# Fitting a nanobody to YtxJ

How can one binder satisfy both the oily and the polar parts of a small surface? This site on the bacillithiol system protein YtxJ, from Fodinibius, sets a partly hydrophobic helix beside loops bearing tyrosine, arginine, proline and backbone groups able to form hydrogen bonds. A nanobody must cover the nonpolar patches without stranding polar groups away from water.

Target sequence: MGLFDSIKGAFSGPEPADCWHVLEKPEEVSDVAEASRTSPQLIYKHSYRCATCLFARQRIEDIADDIRKKATLHFVDVLARRPVSDRITEMLAVRHESPQLLLLYRGKVVWHASHGAIKADAVLSELKKLDVPVDT

Starting nanobody: QVQLQESGGGLVQPGGSLRLSCAASGSTISGYIMGWYRQAPGKQRELVAAINTDGTGYYADSVKGRFTISRDNAKNTVYLQMNSLKPEDTAVYYCTAYNSASDTYYWGQGTQVTVSS

Folding the sequences together gives this model.
């Protein structure tokens, strides 16, 4: 399901929107932190009240296939799910901003960016730095 | 519920200008984030410009400095002024209205812009 077509389904192919794991409840933040012990996790905080967030979301979705080779993508609607957003700030100790992207690995935030700093090449570069076992 | 109709597309030479219009009906646009997306053949749609309810415009890097989005809430219309057009601007351009309270997008039918010598 594409973001472009969320209202009618008429205008885009299959979607980057399937790339997101939407966080609905605050306790899921602990689950993401736990998953990050072995696999990189990205948490994206989005506000539907700003056009800047639309551009940040598009930049992430444009590279979602590459991101998902190494990391799981999580989406938070900071307006509709304020308790989730608050929990992220409490647990991860990064000042709240939106749009904001946080990269978790080995149980901690290893990188974050907000607003215009959310850039495709920055995200891919940070993922590349991680020493993630390829294996299985 | 919003209906959107784009107009103003056409064929233009590189370096030329076009002004796209998006007329809205069914509801006023004053409470919506309005935007223009484009889709070139074989490519995904991309957000080109968006304008907040307060009139502040935002642009993709590929069009910044060349395109200007504006809104006229009294006429229930959004515009995209496109200057210094390049062949890579060739696409179908879609107007959107975004309802932030419901995460709902409304889309127009699109208007073709072709930049070619």
């Amino acid at each position: 399901m594409g973001l472009f077509d969320s209202i009618k389904g008429a205008f885009s192919g299959p979607e980057p929107a399937d790339c997101w794991h939407v966080l609905e409840k605050p306790e899921e933040v602990s689950d993401v932190a736990e998953a990050s012990r072995t696999s990189p996790q990205l948490i994206y905080k989005h506000s539907y009240r700003c056009a800047t967030c639309l551009f940040a979301r598009q930049r992430i979705e444009d590279i979602a296939d590459d991101i998902r080779k190494k990391a799981t993508l999580h989406f938070v609607d900071v307006l509709a799910r304020r308790p989730v957003s608050d929990r992220i700030t409490e647990m991860l100790a990064v000042r709240h901003e939106s749009p904001q992207l946080l990269l978790l690995y080995r149980g901690k935030v290893v990188w974050h960016a907000s607003h215009g700093a959310i850039k495709a090449d920055a995200v891919l570069s940070e993922l590349k730095k991680l020493d993630v076992p390829v294996d299985t | 519920q919003v209906q959107l109709q784009e107009s103003g597309g056409g064929l233009v030479q590189p370096g030329g200008s076009l002004r796209l219009s998006c007329a809205a009906s069914g509801s006023t646009i004053s409470g919506y984030i309005m935007g223009w997306y484009r889709q070139a053949p074989g490519k995904q749609r991309e957000l080109v410009a968006a304008i907040n309810t307060d009139g502040t415009g935002y642009y993709a890097d590929s069009v910044k400095g060349r395109f200007t989005i504006s809104r006229d809430n009294a006429k229930n219309t959004v515009y995209l002024q496109m200057n210094s057009l390049k062949p890579e601007d060739t696409a179908v351009y879609y107007c959107t209205a975004y309802n932030s309270a419901s995460d709902t997008y409304y889309w127009g039918q699109g208007t073709q812009v072709t930049v070619s010598s």

All structures and binding changes here come from computation, not laboratory measurement. Numbering runs sequentially along each chain, without an antibody scheme. Each candidate adds nanobody mutations to the reference, the best design so far, and is compared with it.

## 1. N52E

Problem. N52, in CDR2, hydrogen-bonds to the backbone of target A51. What does N52E do?

Solution. Predicted binding is essentially unchanged, and the reference stays. The candidate cannot be placed reliably on the target, so the fate of that bond is unknown.

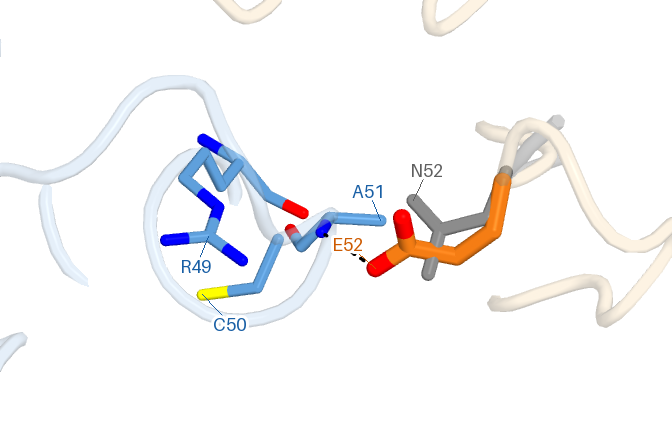
N52E beside target R49, C50 and A51, with the old side chain gray, the new one orange and target residues blue. Dashes in these pictures mark polar contacts in a single prediction; a bond that most other predictions lack is treated as absent in the text.

## 2. S100Y, T104S, Y105F

Problem. In CDR3, S100 rests against target R49, T104 has no consistent contact, and Y105 grazes target L3 and L54. How do S100Y, T104S and Y105F fare together?

Solution. They leave predicted binding about level. Y100 covers target Y48 and R49, S104 brushes target K8, and F105 meets target G13 and P14. The added contact brings no evident reward.

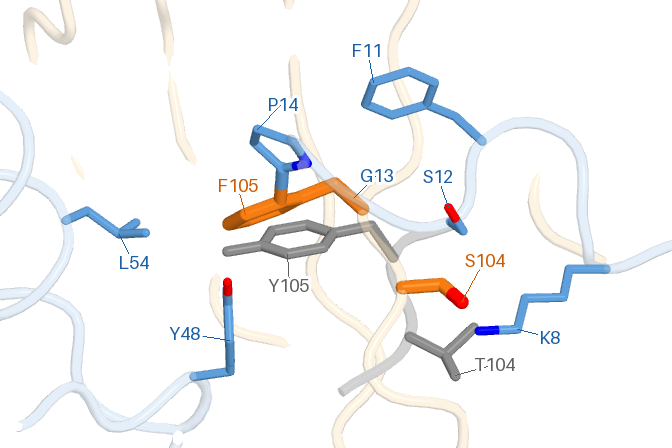
Y105F and T104S near target K8, G13, P14 and L54.

## 3. N52I, Y59L

Problem. N52 bonds to the backbone of target A51, while Y59, also in CDR2, just reaches target F55. What follows from N52I with Y59L?

Solution. The pair is predicted to impair binding. No dependable pose emerges. Isoleucine cannot make a side-chain hydrogen bond, which may matter, but this candidate cannot separate the two mutations.

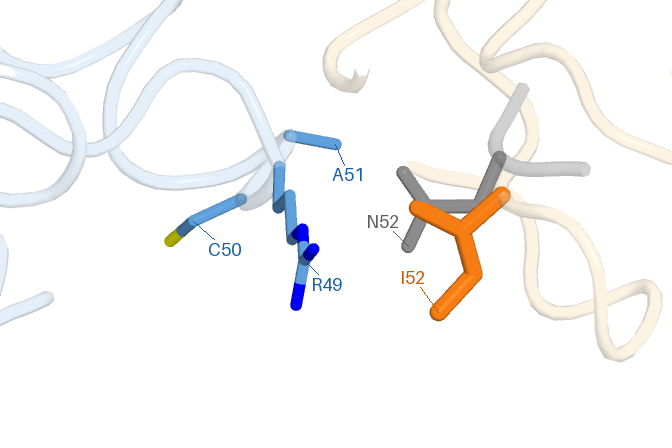
N52I beside target R49, C50 and A51.

## 4. D103L

Problem. D103, in CDR3, lightly touches target Y48. What happens with D103L?

Solution. This mutation is predicted to improve binding and enters the reference. L103 has no consistent target contact, but binder Y98 moves from target Y48 to P14 and L54. The benefit may be indirect, with loss of the carboxylate letting CDR3 settle differently.

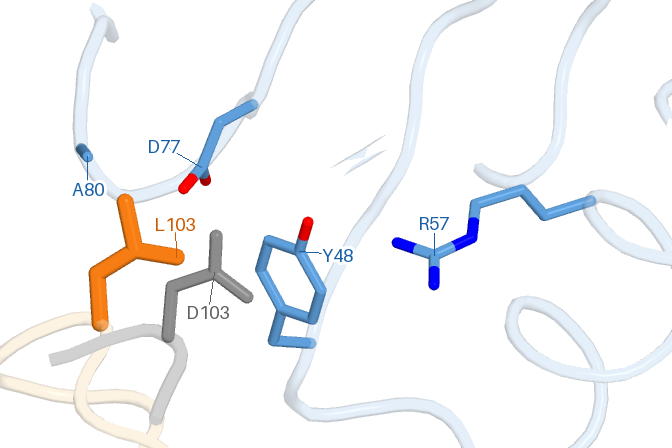
D103L near target Y48, R57, D77 and A80.

## 5. Y58A

Problem. Y58, in CDR2, lies against target A51, T52 and F55 on the helix. What is the effect of removing its ring with Y58A?

Solution. Predicted binding hardly moves, and the reference stands. The nanobody shifts, A58 still touches target F55, and binder Y98 regains target Y48. The ring appears dispensable, perhaps because the shift compensates.

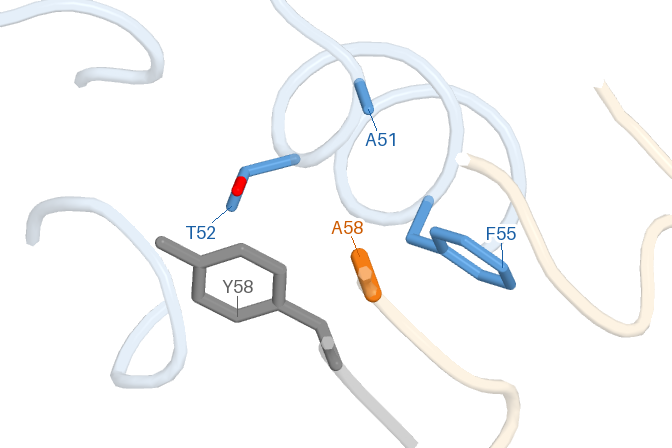
Y58A facing target A51, T52 and F55.

## 6. A50L, N52V, T104H

Problem. A50, in CDR2, skims target A51, L54 and F55. N52 bonds to the backbone of target A51, and T104 brushes target S12. How do A50L, N52V and T104H compare?

Solution. No appreciable change in binding is predicted. In a shifted pose, L50 packs against those three helix residues, V52 only grazes target A51, and H104 meets target A10. Binder Y98 trades target P14 for Y48, bonding to its backbone, while binder I33 loses target R49 and C50. Gains and losses plausibly cancel.

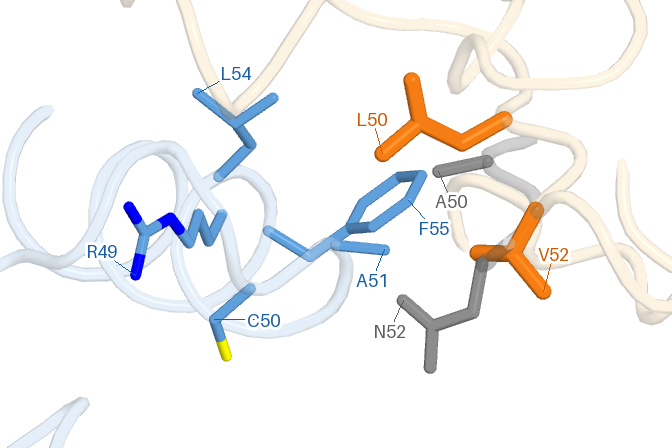
A50L and N52V near target C50, A51, L54 and F55.

## 7. I33T, Y58R, S100F

Problem. I33, in CDR1, sits against target R49 and C50, and Y58 covers target A51, T52 and F55. S100 touches target Y48 and hydrogen-bonds to R49. What do I33T, Y58R and S100F do?

Solution. The candidate roughly matches the reference in predicted binding. The pose moves, and T33 bonds to the backbone of target R49. R58 contacts target A51 and F55 and bonds to T52, while F100 covers target Y48, R49 and L79. Binder Y98 exchanges target P14 and L54 for Y48. One set of contacts seems to substitute for another.

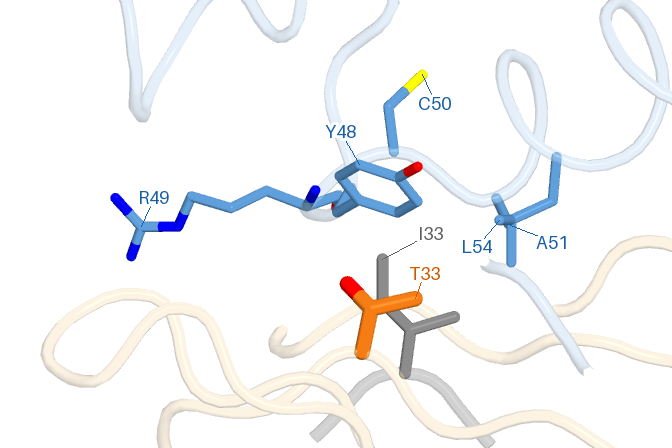
I33T near target Y48, R49, C50 and A51.

## 8. Y98V

Problem. Y98, in CDR3, contacts target P14 and L54. What does the smaller side chain of Y98V bring?

Solution. It is predicted to impair binding. V98 keeps target L54 and gains Y48 but lets go of P14. In this reference, valine may be too short to span the proline and the helix.

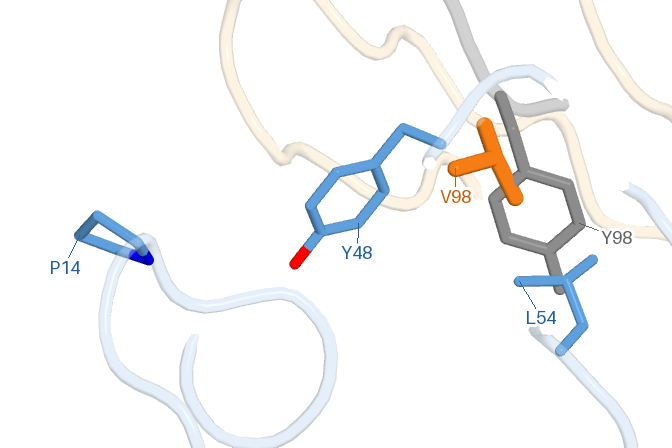
Y98V among target P14, Y48 and L54.

## 9. I33D, S100E

Problem. I33 packs against target R49 and C50, while S100 touches target Y48 and bonds to R49. How do two acids, I33D and S100E, fare near this arginine?

Solution. They are predicted to impair binding severely. With no trustworthy pose, the cause is uncertain. Stripping water from two carboxylates may cost more than the arginine can repay.

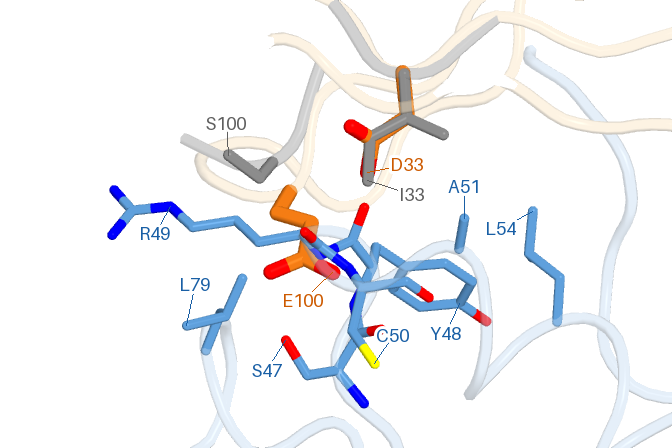
S100E and I33D, laid onto the reference's pose, near target Y48, R49 and C50.

## 10. Y58G, S100L, L103R

Problem. Y58 covers target A51, T52 and F55, S100 engages target Y48 and R49, and L103 has no regular partner. What results from Y58G, S100L and L103R?

Solution. Binding is predicted to stay much the same. As the pose shifts, G58 scarcely reaches target F55, L100 lies against target R49, and R103 forms a salt bridge with target D77. Binder Y98 loses target L54 and gains Y48. The salt bridge may simply offset lost helix packing.

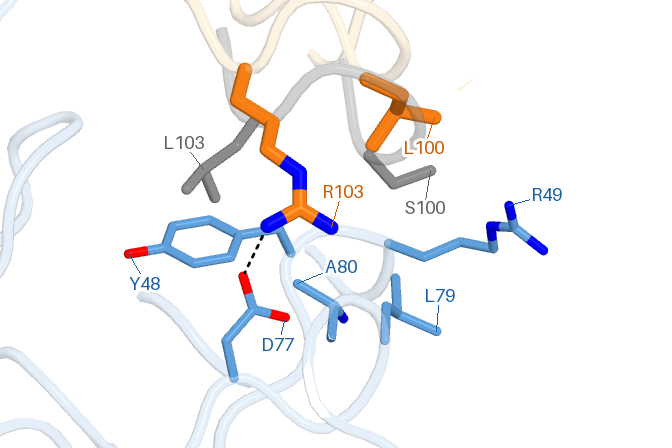
L103R and S100L near target Y48, R49 and D77.

## 11. N52I

Problem. N52 still bonds to the backbone of target A51. What does N52I do alone?

Solution. Isoleucine is predicted to impair binding, again without a reliable pose. This time the loss belongs to position 52, where a branched, nonpolar side chain probably suits the target backbone less well than an amide.

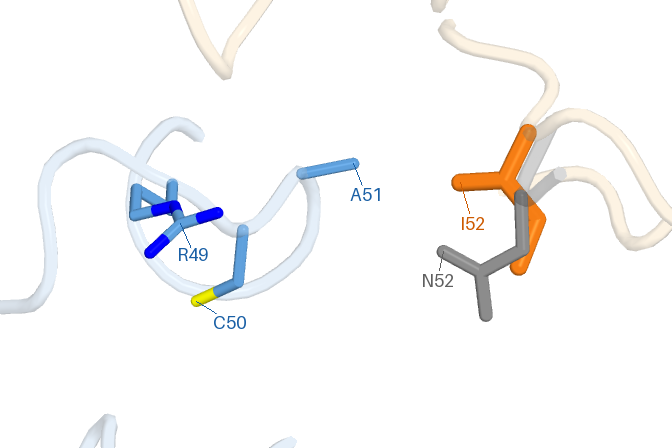
N52I next to target R49, C50 and A51.

## 12. I33V, N52Y, Y106P

Problem. I33 contacts target R49 and C50, N52 bonds to the backbone of target A51, and Y106 in CDR3 has no lasting contact. What comes of I33V, N52Y and Y106P?

Solution. Together they are predicted to impair binding. The placement is too uncertain to show why. Reduced packing at 33, crowding at 52 or a proline-constrained loop could each contribute.

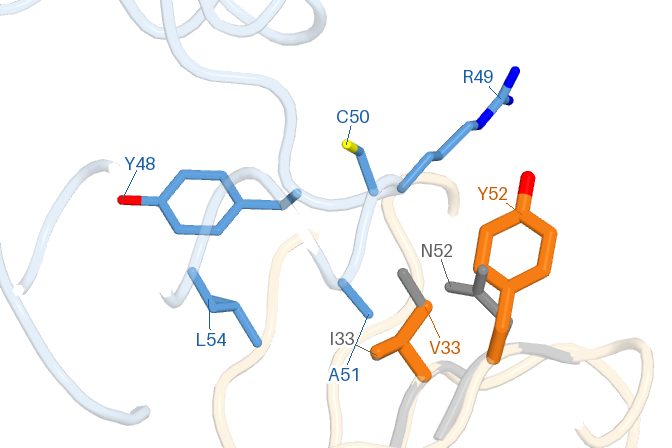
I33V and N52Y, laid onto the reference's pose, near target R49, C50 and A51.

## 13. I33E, N52W

Problem. I33 and N52 engage the target stretch from R49 to A51, by packing and a hydrogen bond respectively. How does the candidate with I33E and N52W behave?

Solution. It is predicted to impair binding sharply and yields no credible pose. A charge in place of a hydrophobic contact, a bulky indole near the backbone, or both may be responsible.

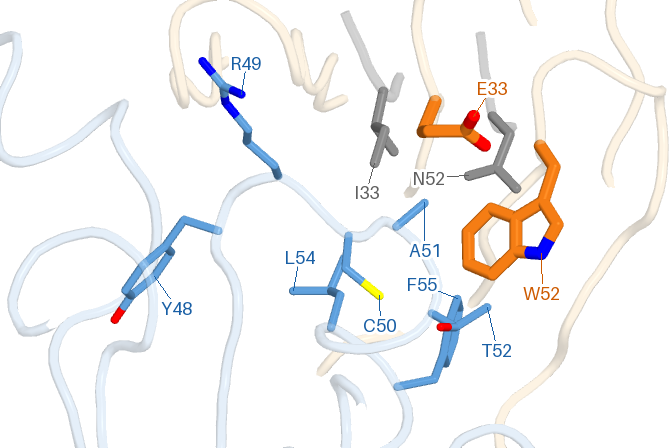
I33E and N52W near target R49, C50, A51 and T52.

## 14. M34V, Y58A

Problem. M34, in CDR1, makes no consistent target contact, while Y58 covers target A51, T52 and F55. What happens when M34V accompanies Y58A?

Solution. The combination is predicted to improve binding greatly and becomes the reference. V34 stays off the target, and A58 touches target A51 and F55. Binder Y98 leaves target P14 and L54, while framework Y37 now packs against target G13 and P14 and bonds to the G13 backbone.

Since Y58A alone makes little difference, M34V matters, at least in its company. Position 34 usually faces the nanobody core, so valine may act by subtly reshaping the binding face.

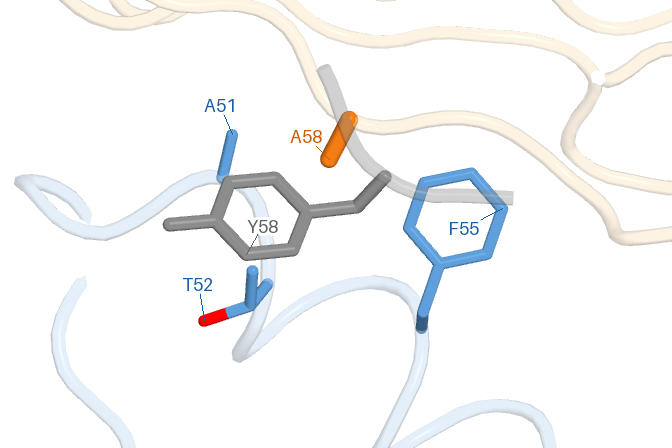
Y58A opposite target A51, T52 and F55.

## 15. N52V, Y98W

Problem. N52 now both packs against target A51 and bonds to its backbone. Y98 touches target Y48 and hydrogen-bonds to D77. What do N52V and Y98W change?

Solution. These mutations are predicted to impair binding. V52 keeps the packing without the bond. W98 reaches target P14, Y48 and L54 and bonds to the Y48 backbone, but the bond to target D77 disappears, and binder T96 loses target P14. The broader ring apparently fails to make up for these losses.

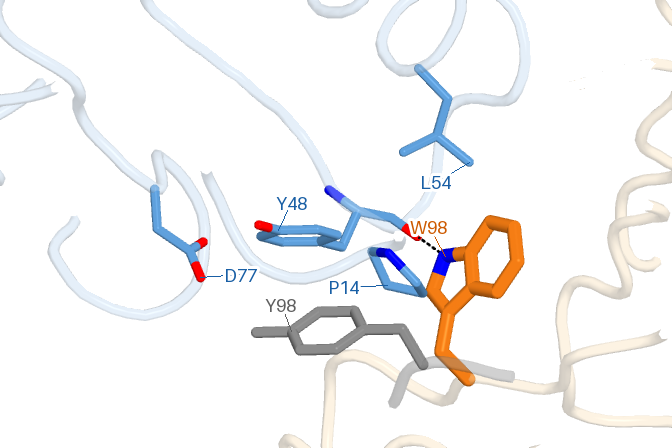
Y98W among target P14, Y48, L54 and D77.

## 16. N52E, Y98V, T104S

Problem. N52 engages target A51, Y98 engages target Y48 and D77, and T104 has no stable partner. What is the joint effect of N52E, Y98V and T104S?

Solution. The three are predicted to improve binding, and all pass into the reference. E52 retains the backbone bond to target A51 and packs against both C50 and A51. V98 meets target P14, S104 remains free, and binder S100 and L103 gain target Y48.

No single mutation can take the credit. On earlier references, N52E alone is neutral and Y98V alone unfavorable, so context seems decisive. A smaller residue at 98 may now let its neighbors approach target Y48.

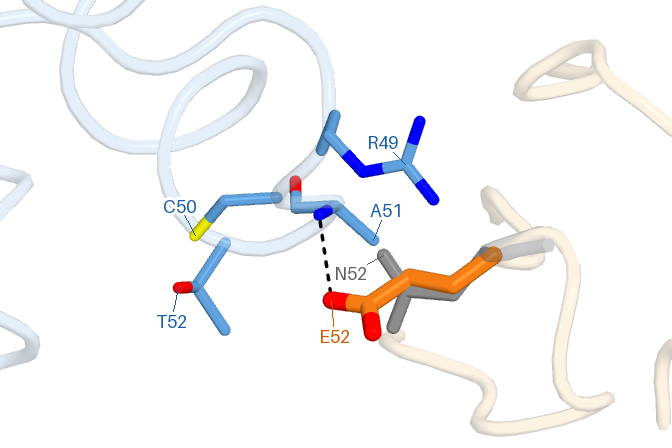
N52E beside target R49, C50, A51 and T52.

## 17. A50Q, Y59F, S100D

Problem. A50 rests against target A51, Y59 skims target F55, and S100 touches target Y48. How do A50Q, Y59F and S100D perform?

Solution. The set is predicted to impair binding heavily. Yet Q50 bonds to the backbone of target C50 and A51 and contacts L54, F59 still skims target F55, and D100 forms a salt bridge with target R49. Binder I33 loses target C50. These contacts do not readily explain so large a loss, though burying polar groups may be costly.

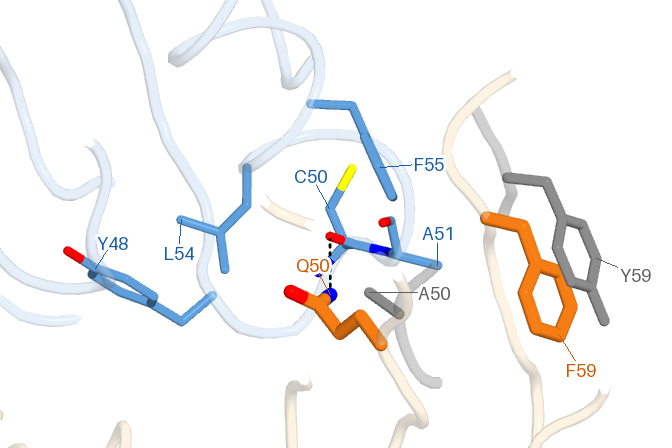
A50Q and Y59F near target C50, A51, L54 and F55.

## 18. A50R

Problem. A50 presents a methyl group to target A51. What does A50R do there?

Solution. Arginine is predicted to impair binding drastically, and no reliable pose remains. A long, charged side chain probably fits poorly against this nonpolar helix face. Leucine is tolerated in candidate 6, so size alone may not be the cause.

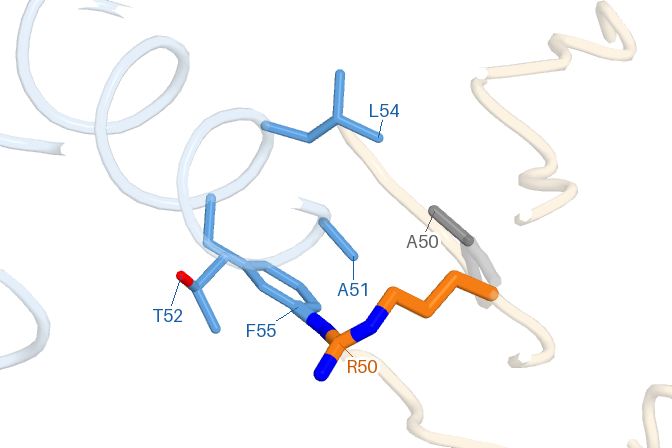
A50R facing target A51, T52, L54 and F55.

## What the target asks of a binder

The best design is candidate 16, carrying M34V, N52E, Y58A, Y98V, D103L and T104S. It is predicted to improve binding greatly over the start, and its interface is modelled with confidence.

Final nanobody: QVQLQESGGGLVQPGGSLRLSCAASGSTISGYIVGWYRQAPGKQRELVAAIETDGTGAYADSVKGRFTISRDNAKNTVYLQMNSLKPEDTAVYYCTAVNSASLSYYWGQGTQVTVSS

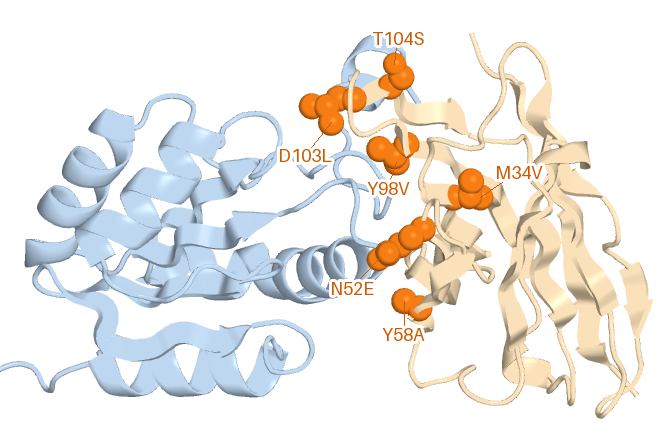
The final complex, with the target pale blue, the nanobody pale orange and side chains that differ from the start as orange spheres.

Against the target helix, the predictions favor nonpolar contacts. Binder A50 and A58 meet target A51, with A58 also reaching F55. Framework L47 covers target L54 and F55, and its backbone bonds to target Q58. Nearby, binder I33 packs against target R49 and C50, and position 52 does best with asparagine or glutamate, both modelled bonding to the backbone of target A51.

The target loop from F11 to E15 is held by binder Y37, R45, T96, V98, Y105 and W107, through packing centered on target P14 and backbone bonds from Y37 and R45. Binder S100, L103 and Y105 surround target Y48. Here the predictions favor leucine over aspartate at 103, and valine at 98 only in the right company. Away from the interface, they favor valine at 34 alongside alanine at 58.

They disfavor arginine at 50 and isoleucine at 52. Acids at 33 or 100, aromatic rings at 52 and glutamine at 50 also warrant caution, although these appear only in combinations. An extra ring contact or salt bridge does not by itself ensure better predicted binding.